# Design review: an antibody Fv against an Acetobacter DUF1653 domain-containing protein

Target sequence: MKERFKVAIPPQAVEHLFIMNTHAQNMIDTTTPEHPRPGLYRHYKGGLYTVICVGRHSETEEWLVTYRSEALGSYWVRPLSMWQEHVNGTPRFTFIE

Starting heavy chain (HC) and light chain (LC), each numbered sequentially: VH: QVQLQESGPGLVKPSETLSLTCTVSGFSSSGYLDHWVRQAPGKGLEWLGVIYSGDSPNYNTPFTSRLTISVDTSKNQFSLKLSSVTAADTAVYYCARMGGTGFDHWGQGTLVTVSS VL: EIVLTQSPDFQSVTPKEKVTITCRASQSVSKLLHWYQQKPDQSPKLLIKHASTLLSGIPSRFSGSGSGTDFTLTINSLEAEDAATYYCQQDYLYPYTFGQGTKLEIK

The two are predicted to dock like this:
Amino acid sequence: MKERFKVAIPPQAVEHLFIMNTHAQNMIDTTTPEHPRPGLYRHYKGGLYTVICVGRHSETEEWLVTYRSEALGSYWVRPLSMWQEHVNGTPRFTFIE
Amino acid sequence: QVQLQESGPGLVKPSETLSLTCTVSGFSSSGYLDHWVRQAPGKGLEWLGVIYSGDSPNYNTPFTSRLTISVDTSKNQFSLKLSSVTAADTAVYYCARMGGTGFDHWGQGTLVTVSS
Amino acid sequence: EIVLTQSPDFQSVTPKEKVTITCRASQSVSKLLHWYQQKPDQSPKLLIKHASTLLSGIPSRFSGSGSGTDFTLTINSLEAEDAATYYCQQDYLYPYTFGQGTKLEIK
Repeated sequence: MKERFKVAIPPQAVEHLFIMNTHAQNMIDTTTPEHPRPGLYRHYKGGLYTVICVGRHSETEEWLVTYRSEALGSYWVRPLSMWQEHVNGTPRFTFIE
Repeated sequence: QVQLQESGPGLVKPSETLSLTCTVSGFSSSGYLDHWVRQAPGKGLEWLGVIYSGDSPNYNTPFTSRLTISVDTSKNQFSLKLSSVTAADTAVYYCARMGGTGFDHWGQGTLVTVSS
Repeated sequence: EIVLTQSPDFQSVTPKEKVTITCRASQSVSKLLHWYQQKPDQSPKLLIKHASTLLSGIPSRFSGSGSGTDFTLTINSLEAEDAATYYCQQDYLYPYTFGQGTKLEIK
């Protein structure tokens, strides 16, 4: 299992996480990467995926891309570095809109 | 600026193999996939297929048994072979490039006539 | 396979009039529907991608709309140079498909 972080956060936990993140901002950088921006992307094999957001792994602090497979309707997470890769000179994911 | 140019024989005999090459120039660091599209005289556009890096092509259903699309990366060339041709395969053949969505670059097209 | 059906097949139009061409998909293609213009003996030219995004260099009289199964290309004030055949195309699912085309002539 590649993902160490659950995609869904219960609604009642959202306010609690906000308060903790406010205190943490004084000690660590919480600036979210500008890319990938939310929206529709084409995988180099032709499949379609929608980026929802980019988040930080709470324990490793690595950046993770949260996205939806349009074919499956399921939500997936992968490291930002893997999202940005090139395959034989072609971007793995190309922004559409 | 990417430019595409089709080349190959303009006349092919029935039952033989149609063979075309698309030469790509002006290549940048952004890799895009090239597709083949054809148009019979006075008719509409028909998508034939694409190959992504590697060797996993996608062909339009009627052509799966007759069509071979391949890439020669050392020459920046994409090739199309269509076997067992008939008069119905007479068409202008285009190579076309898709980056993310939509075909935004097209070759000039080459007419292939299938005739005895 | 996703079938795209254009309407009308042919239209003769007076200059400066508004022209509307429709494309209906047999199943949803989301917004992955594109419009091309083709003049005689020329390659197709991409006008509008992703249902409504006008390509650089295309006159603003062209516009596109729609999502899902029903799409429209509009030419607000037809010019003589717009006489051509217009195609819709989807790249939502393999095999990619084109509409049958709509030929516009100038009266």

All structures and binding outcomes here were computed, and none has been checked by experiment.

## The loops facing target Arg42, Ile96 and their neighbours

Trial 1 changed HC glycine 31 to asparagine and HC threonine 101 to tryptophan, and was predicted to bind worse than the starting design. HC Gly31 had shared a backbone hydrogen bond with target Gly89, and HC Thr101 had rested against target Ile96. The variant could not be placed reliably on the target, so crowding by the larger side chains was only a possible explanation.

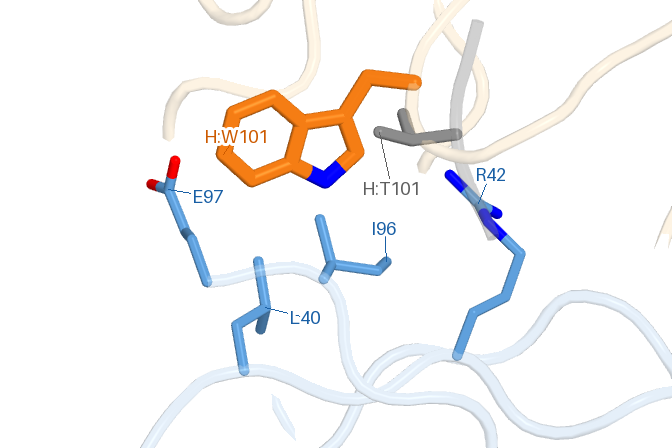
HC threonine 101 to tryptophan, with the old side chain in gray, the new one in orange, and target Leu40, Arg42, Ile96 and Glu97 in blue. Dashes in these pictures mark polar contacts in a single prediction; the description keeps to bonds found in a majority of the models.

Trial 2 changed HC glycine 100 to tyrosine and LC lysine 31 to arginine. Predicted binding was stronger, making this the best design so far. HC Tyr100 kept the backbone hydrogen bond to target Arg42 and added packing against target Thr94. LC Arg31 formed a salt bridge with target Glu97, where lysine had made no lasting contact. LC Ser30 and Tyr92 gained hydrogen bonds to target Glu97 and Glu70, respectively, while HC Thr101 left target Ile96. Either change could have supplied the gain.

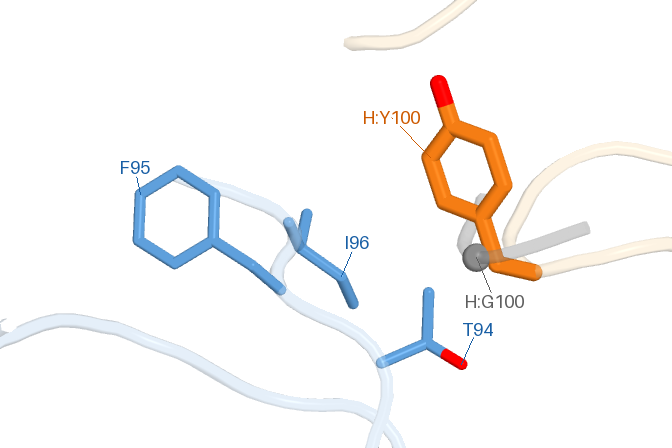
HC glycine 100 to tyrosine, beside target Thr94, Phe95 and Ile96.

In trial 3, HC threonine 101 to arginine and LC aspartate 91 to glutamate were predicted to impair binding severely. HC Thr101 had only grazed target Arg42, whereas LC Asp91 had held it through a salt bridge, a backbone hydrogen bond and packing. No dependable complex emerged. A longer acid may have misaligned the salt bridge, or the added positive charge may have repelled the target's arginine.

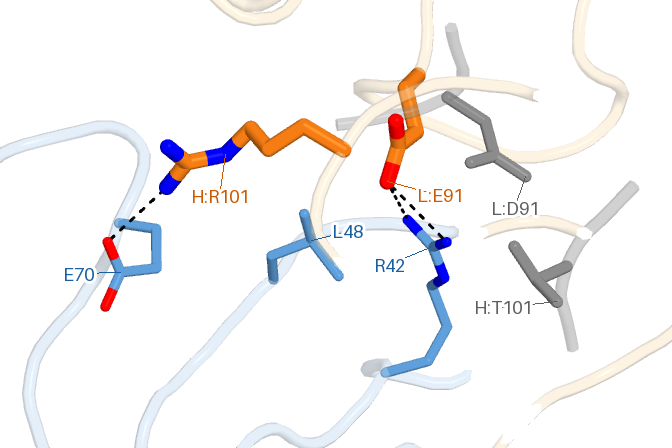
LC aspartate 91 to glutamate and HC threonine 101 to arginine, with target Arg42, Leu48 and Glu70.

Trial 4 combined HC serine 53 to glutamine with LC leucine 32 to glutamate, and predicted binding was far weaker. HC Ser53 had only brushed target Asn88, but LC Leu32 had nestled among target Leu40, Leu48 and Ile96. Burying a charge in that hydrophobic patch was the likelier cost, although the variant's placement was too uncertain to show it.

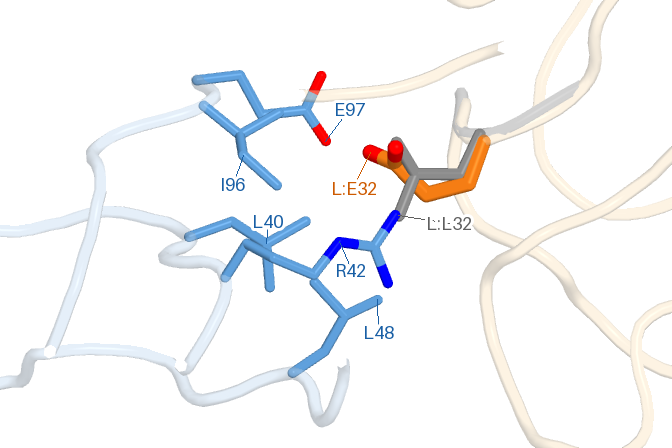
LC leucine 32 to glutamate, overlaid on the earlier design's pose, with target Leu40, Arg42, Leu48, Ile96 and Glu97.

Trial 5 changed HC asparagine 58 to aspartate and HC tyrosine 100 to leucine. It was predicted to bind far better and became the best design so far. HC Leu100 retained the backbone bond to target Arg42 and extended its packing from target Thr94 to Arg42 and Ile96, suggesting that a branched aliphatic side chain fitted better than a ring. HC position 58 had no stable contact before or after. Nearby, HC Asp55 traded its salt bridge with target Lys45 for a hydrogen bond to target Tyr44.

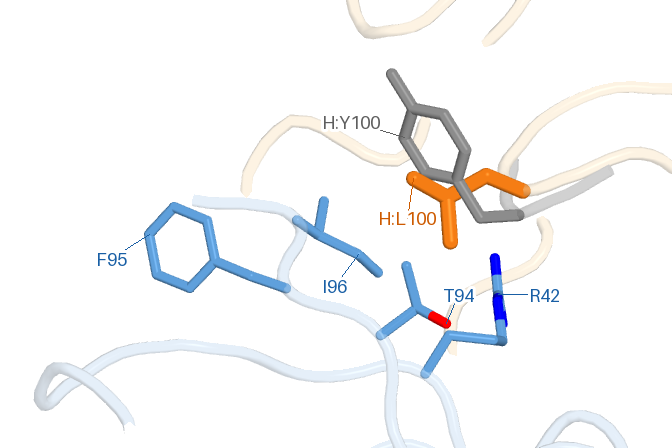
HC tyrosine 100 to leucine, with target Arg42, Thr94, Phe95 and Ile96.

With HC serine 30 to glycine and LC leucine 32 to phenylalanine, trial 6 was predicted to bind worse. LC Leu32 had been touching target Leu48 and Ile96, and the ring reached target Leu40 and Arg42 as well, but LC Ser30 lost its hydrogen bond to target Glu97. HC Gly30 made only glancing contact with target Asn88 and Thr90, where serine had made none consistently.

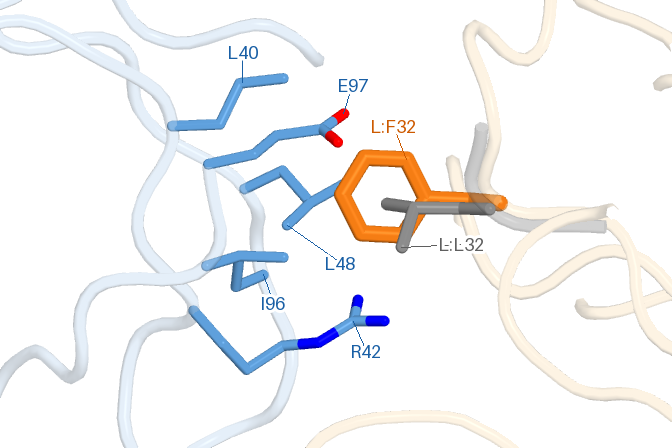
LC leucine 32 to phenylalanine, among target Leu40, Arg42, Leu48, Ile96 and Glu97.

Trial 7 paired LC leucine 32 to phenylalanine with HC serine 56 to aspartate, and predicted binding was weaker. HC position 56 lost its faint contact with target Lys45. The ring added target Leu40, but the bond from LC Ser30 to target Glu97 disappeared again, as did the packing of LC Asp91 against target Arg42. The repetition suggested that phenylalanine disturbed its neighbours, though it was never tried alone.

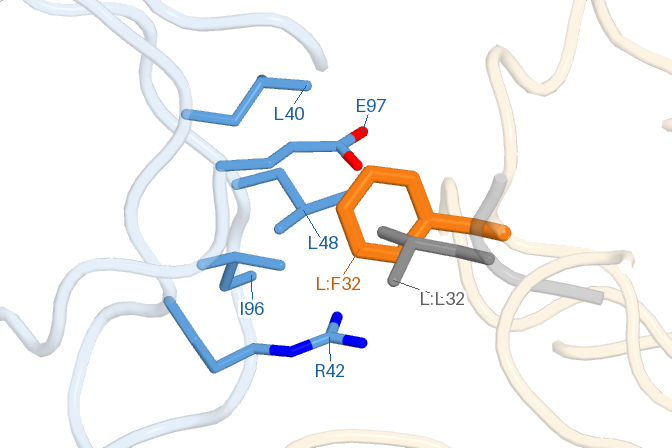
LC leucine 32 to phenylalanine in trial 7, with target Leu40, Arg42, Leu48, Ile96 and Glu97.

## The HC loops near target Tyr44, Lys45 and Thr90

Trial 8 changed HC serine 56 to proline and HC aspartate 58 back to asparagine. Predicted binding was essentially unchanged, and the trial 5 design was retained. Neither new residue held on to the target. HC Asp55 returned from target Tyr44 to its salt bridge with target Lys45, and HC Tyr52 lost a hydrogen bond to target Val87. The tolerated reversal at HC position 58 pointed to HC Leu100 as the main source of the gain in trial 5.

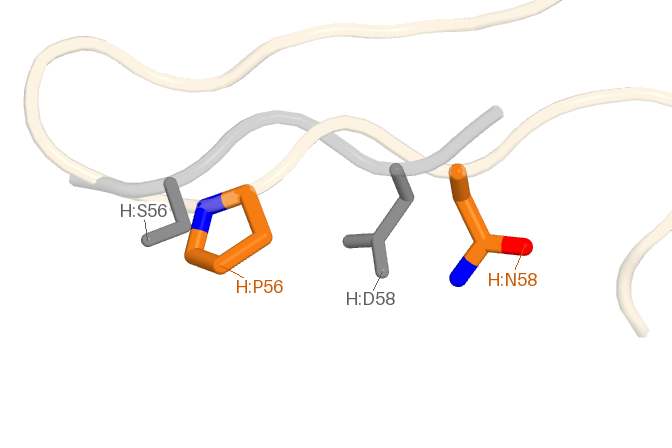
HC serine 56 to proline and HC aspartate 58 to asparagine, with no target residue near enough to be drawn.

In trial 9, HC glycine 31 to asparagine and LC leucine 93 to tryptophan made predicted binding much weaker. HC Asn31 pressed against target Thr90, which glycine had only skimmed, and LC Trp93 added target Glu70 to the existing contact with target Ala71. LC Asp91 stopped packing against target Arg42, but that had also happened without penalty in trial 8. The contacts did not explain so large a loss.

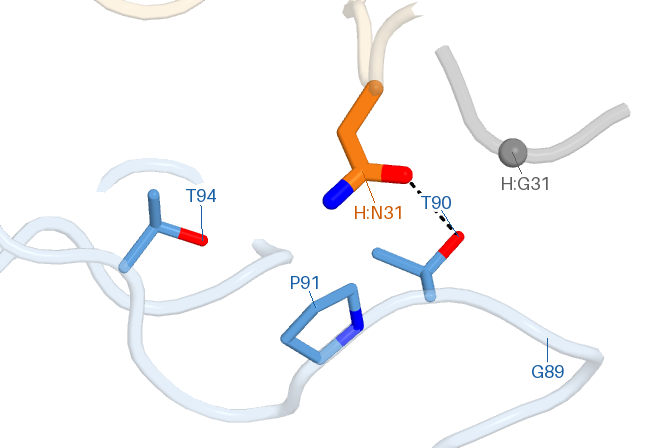
HC glycine 31 to asparagine, with the old binder overlaid on the new pose near target Gly89, Thr90, Pro91 and Thr94.

Trial 10, HC leucine 33 to threonine with HC aspartate 55 to tryptophan, was predicted to impair binding. The shorter HC Thr33 scarcely reached target Lys45, against which leucine had packed. HC Trp55 lay against target Tyr44 and Lys45 but lacked aspartate's hydrogen bond to the former, and HC Tyr52 lost its bond to target Val87. The added aromatic surface apparently did not make up for these losses.

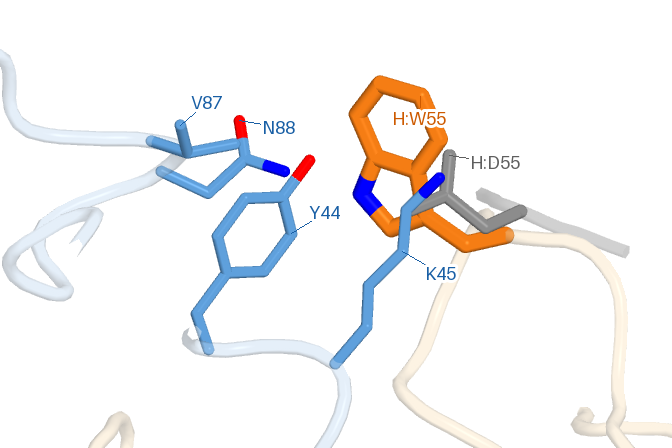
HC aspartate 55 to tryptophan, beside target Tyr44, Lys45, Val87 and Asn88.

Trial 11 changed HC tyrosine 52 to threonine and LC leucine 93 to alanine, and was predicted to bind far worse. HC Tyr52 had leaned on target Tyr44 while hydrogen bonding to the backbone of target Val87; threonine met only target Lys45. HC Asp55 lost its hold on target Tyr44 and Lys45, and LC Ala93 fell short of target Ala71. Both shortened side chains probably gave up useful contact.

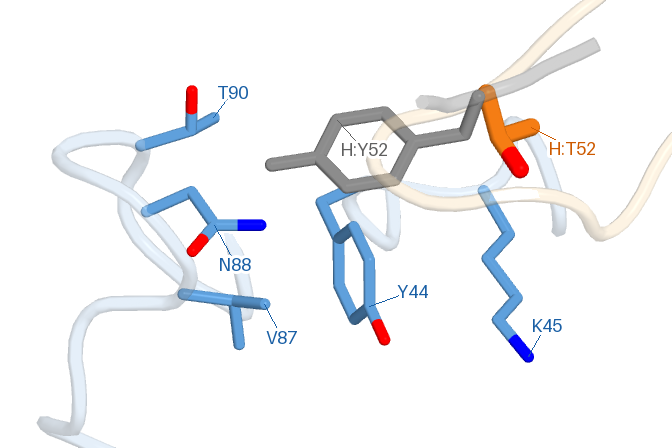
HC tyrosine 52 to threonine, with target Tyr44, Lys45, Val87, Asn88 and Thr90.

## Around the target's charged side chains

For trial 12, LC aspartate 91 to glutamate and LC tyrosine 92 to isoleucine gave far weaker predicted binding. LC Asp91 had paired with target Arg42, while LC Tyr92 had covered target Leu48 and Glu70, making a hydrogen bond to the latter that an isoleucine side chain cannot supply. As in trial 3, the glutamate variant had no trustworthy bound arrangement, hinting that length mattered as well as charge at LC position 91.

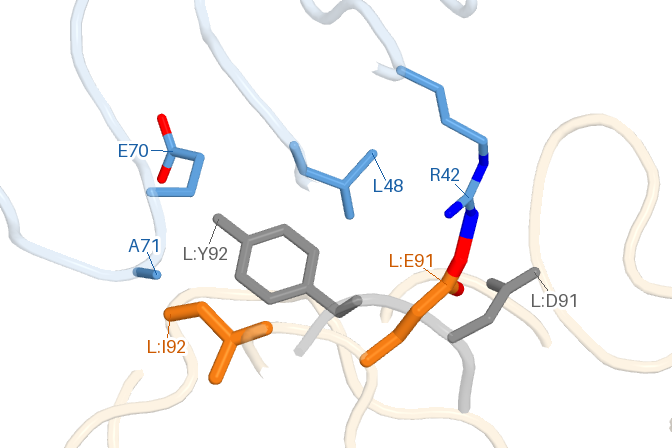
LC aspartate 91 to glutamate and LC tyrosine 92 to isoleucine, with target Arg42, Leu48, Glu70 and Ala71.

Trial 13 introduced HC leucine 33 to lysine and LC arginine 31 to tyrosine, which were predicted to impair binding greatly. HC Lys33 lost leucine's packing against target Lys45, plausibly because the like charges repelled, and HC Tyr52 lost its bond to target Val87. LC Tyr31 packed against target Glu97, which arginine by then touched only lightly, but it removed a positive charge near that acid.

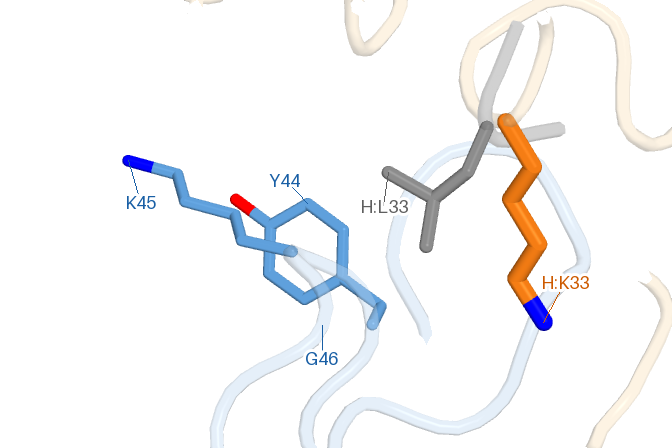
HC leucine 33 to lysine, near target Tyr44, Lys45 and Gly46.

Trial 14 changed LC serine 30 to aspartate and LC leucine 93 to proline. Predicted binding was much weaker. The serine had hydrogen bonded to target Glu97, and the leucine had rested on target Ala71. With no reliable model of the complex, repulsion between the acids and distortion of the loop by proline both remained plausible.

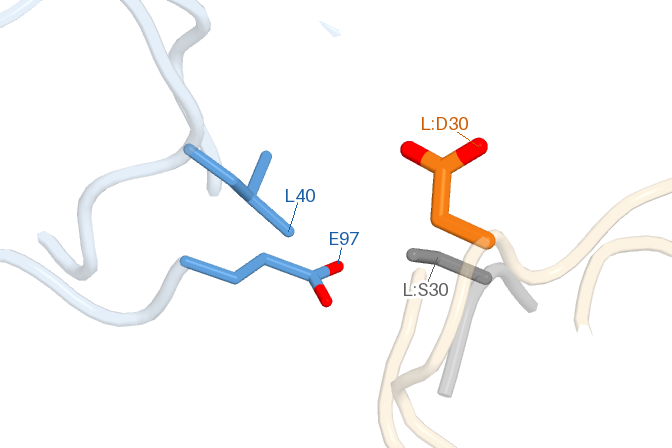
LC serine 30 to aspartate, with target Leu40 and Glu97.

## CDR-H3 and CDR-L3 around target Arg42 and Gly46

Trial 15 changed LC aspartate 91 to phenylalanine and LC tyrosine 96 to phenylalanine, and was predicted to bind far worse. LC Phe91 preserved the backbone bond and packing with target Arg42 but could not form the salt bridge. LC Phe96 lost tyrosine's hydrogen bonds to target Arg42 and the backbone of target Gly46. HC Leu100 also lost its backbone bond to target Arg42, and both it and LC Leu32 came away from target Ile96. Removing the arginine's polar partners together seemed to loosen the surrounding interface.

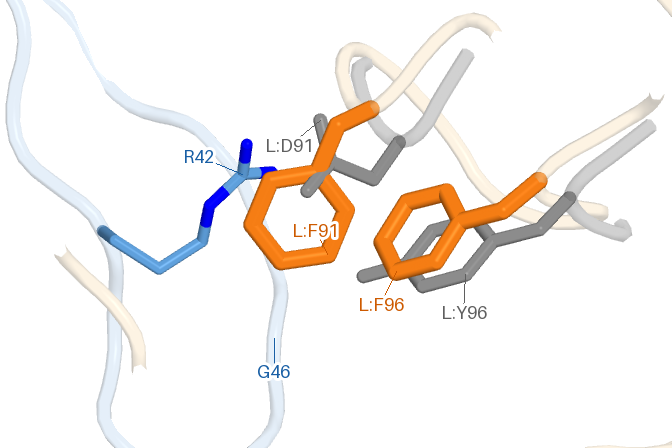
LC aspartate 91 to phenylalanine and LC tyrosine 96 to phenylalanine, with target Arg42 and Gly46.

In trial 16, HC aspartate 55 to glycine and HC leucine 100 to aspartate were predicted to impair binding sharply. The first removed the side chain that had engaged target Tyr44 and Lys45. The second put a charge where leucine had packed against target Arg42, Thr94 and Ile96. The variant's position was uncertain, and either change could have been responsible.

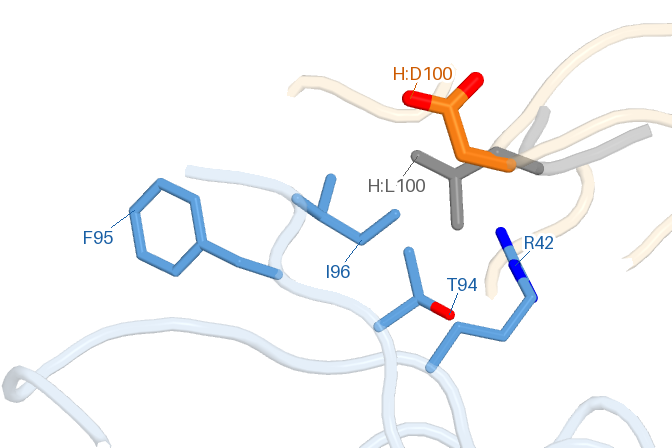
HC leucine 100 to aspartate, beside target Arg42, Thr94, Phe95 and Ile96.

Trial 17 combined HC leucine 100 to histidine with LC tyrosine 96 to leucine, and predicted binding was far weaker. Like the earlier tyrosine, HC His100 kept the backbone bond to target Arg42 but packed only against target Thr94. LC Leu96 lost contact with target Arg42 and Gly46, and LC Leu32 left target Ile96. Looser packing around the target's arginine was a likely cause.

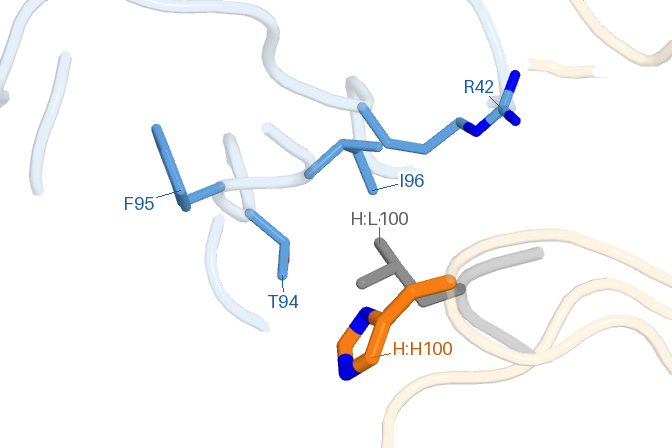
HC leucine 100 to histidine, with target Arg42, Thr94, Phe95 and Ile96.

Trial 18 changed LC valine 29 to isoleucine and LC tyrosine 96 to phenylalanine. It was predicted to bind better, and both changes were kept. LC position 29 had no persistent target contact in either form, and LC Phe96 only grazed target Arg42 and Gly46, giving up the hydrogen bonds. However, HC Met98 now packed against target Arg42, and HC Thr101 regained target Ile96, so the benefit may have been indirect. The result also implicated LC Phe91, alone or in combination, in the loss in trial 15.

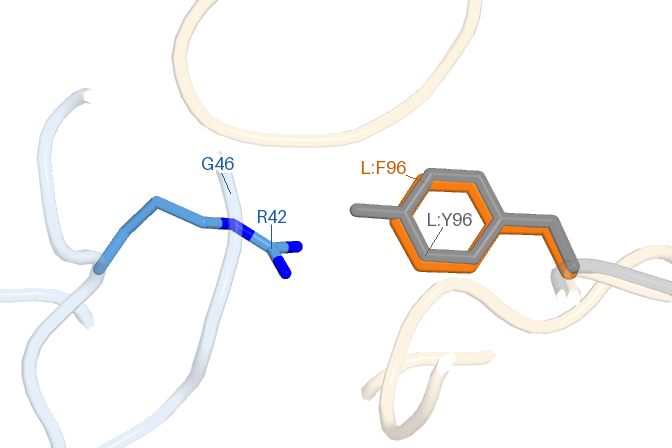
LC tyrosine 96 to phenylalanine, near target Arg42 and Gly46.

## The interface as a whole

The trial 18 design was the best overall and was predicted to bind far better than the start. It carried HC Asp58 and Leu100 together with LC Ile29, Arg31 and Phe96.

Final sequences: VH: QVQLQESGPGLVKPSETLSLTCTVSGFSSSGYLDHWVRQAPGKGLEWLGVIYSGDSPDYNTPFTSRLTISVDTSKNQFSLKLSSVTAADTAVYYCARMGLTGFDHWGQGTLVTVSS VL: EIVLTQSPDFQSVTPKEKVTITCRASQSISRLLHWYQQKPDQSPKLLIKHASTLLSGIPSRFSGSGSGTDFTLTINSLEAEDAATYYCQQDYLYPFTFGQGTKLEIK

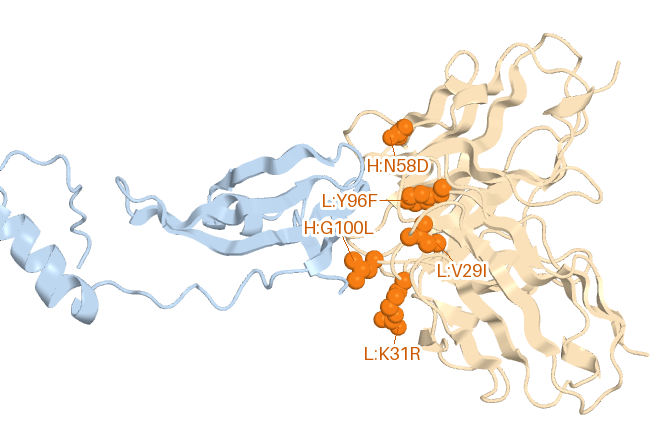
The final complex, with the target in pale blue, the binder in pale orange and side chains that differ from the start as orange spheres.

The predictions favored a binder built around target Arg42, with a short acid at LC position 91 for the salt bridge and leucine at HC position 100 for packing that extended to target Thr94 and Ile96. At LC position 96 they favored an aromatic ring, whose hydroxyl was dispensable in a design retaining LC Asp91. Leucine at LC position 32 suited the hydrophobic patch of target Leu40, Leu48 and Ile96.

Around this core, the favored designs kept HC Leu33, Tyr52 and Asp55 against target Tyr44 and Lys45, LC Tyr92 and Leu93 against target Glu70 and Ala71, and LC Ser30 and His50 hydrogen bonded to target Glu97.

Because changes came in pairs, the cautions remained inferences. The predictions argued against putting charges at hydrophobic contacts, placing like charges beside target Arg42, Lys45 or Glu97, and shortening side chains that already packed well. They also disfavored extra bulk at HC position 31 and LC positions 32 and 93, even when it added contact with the target.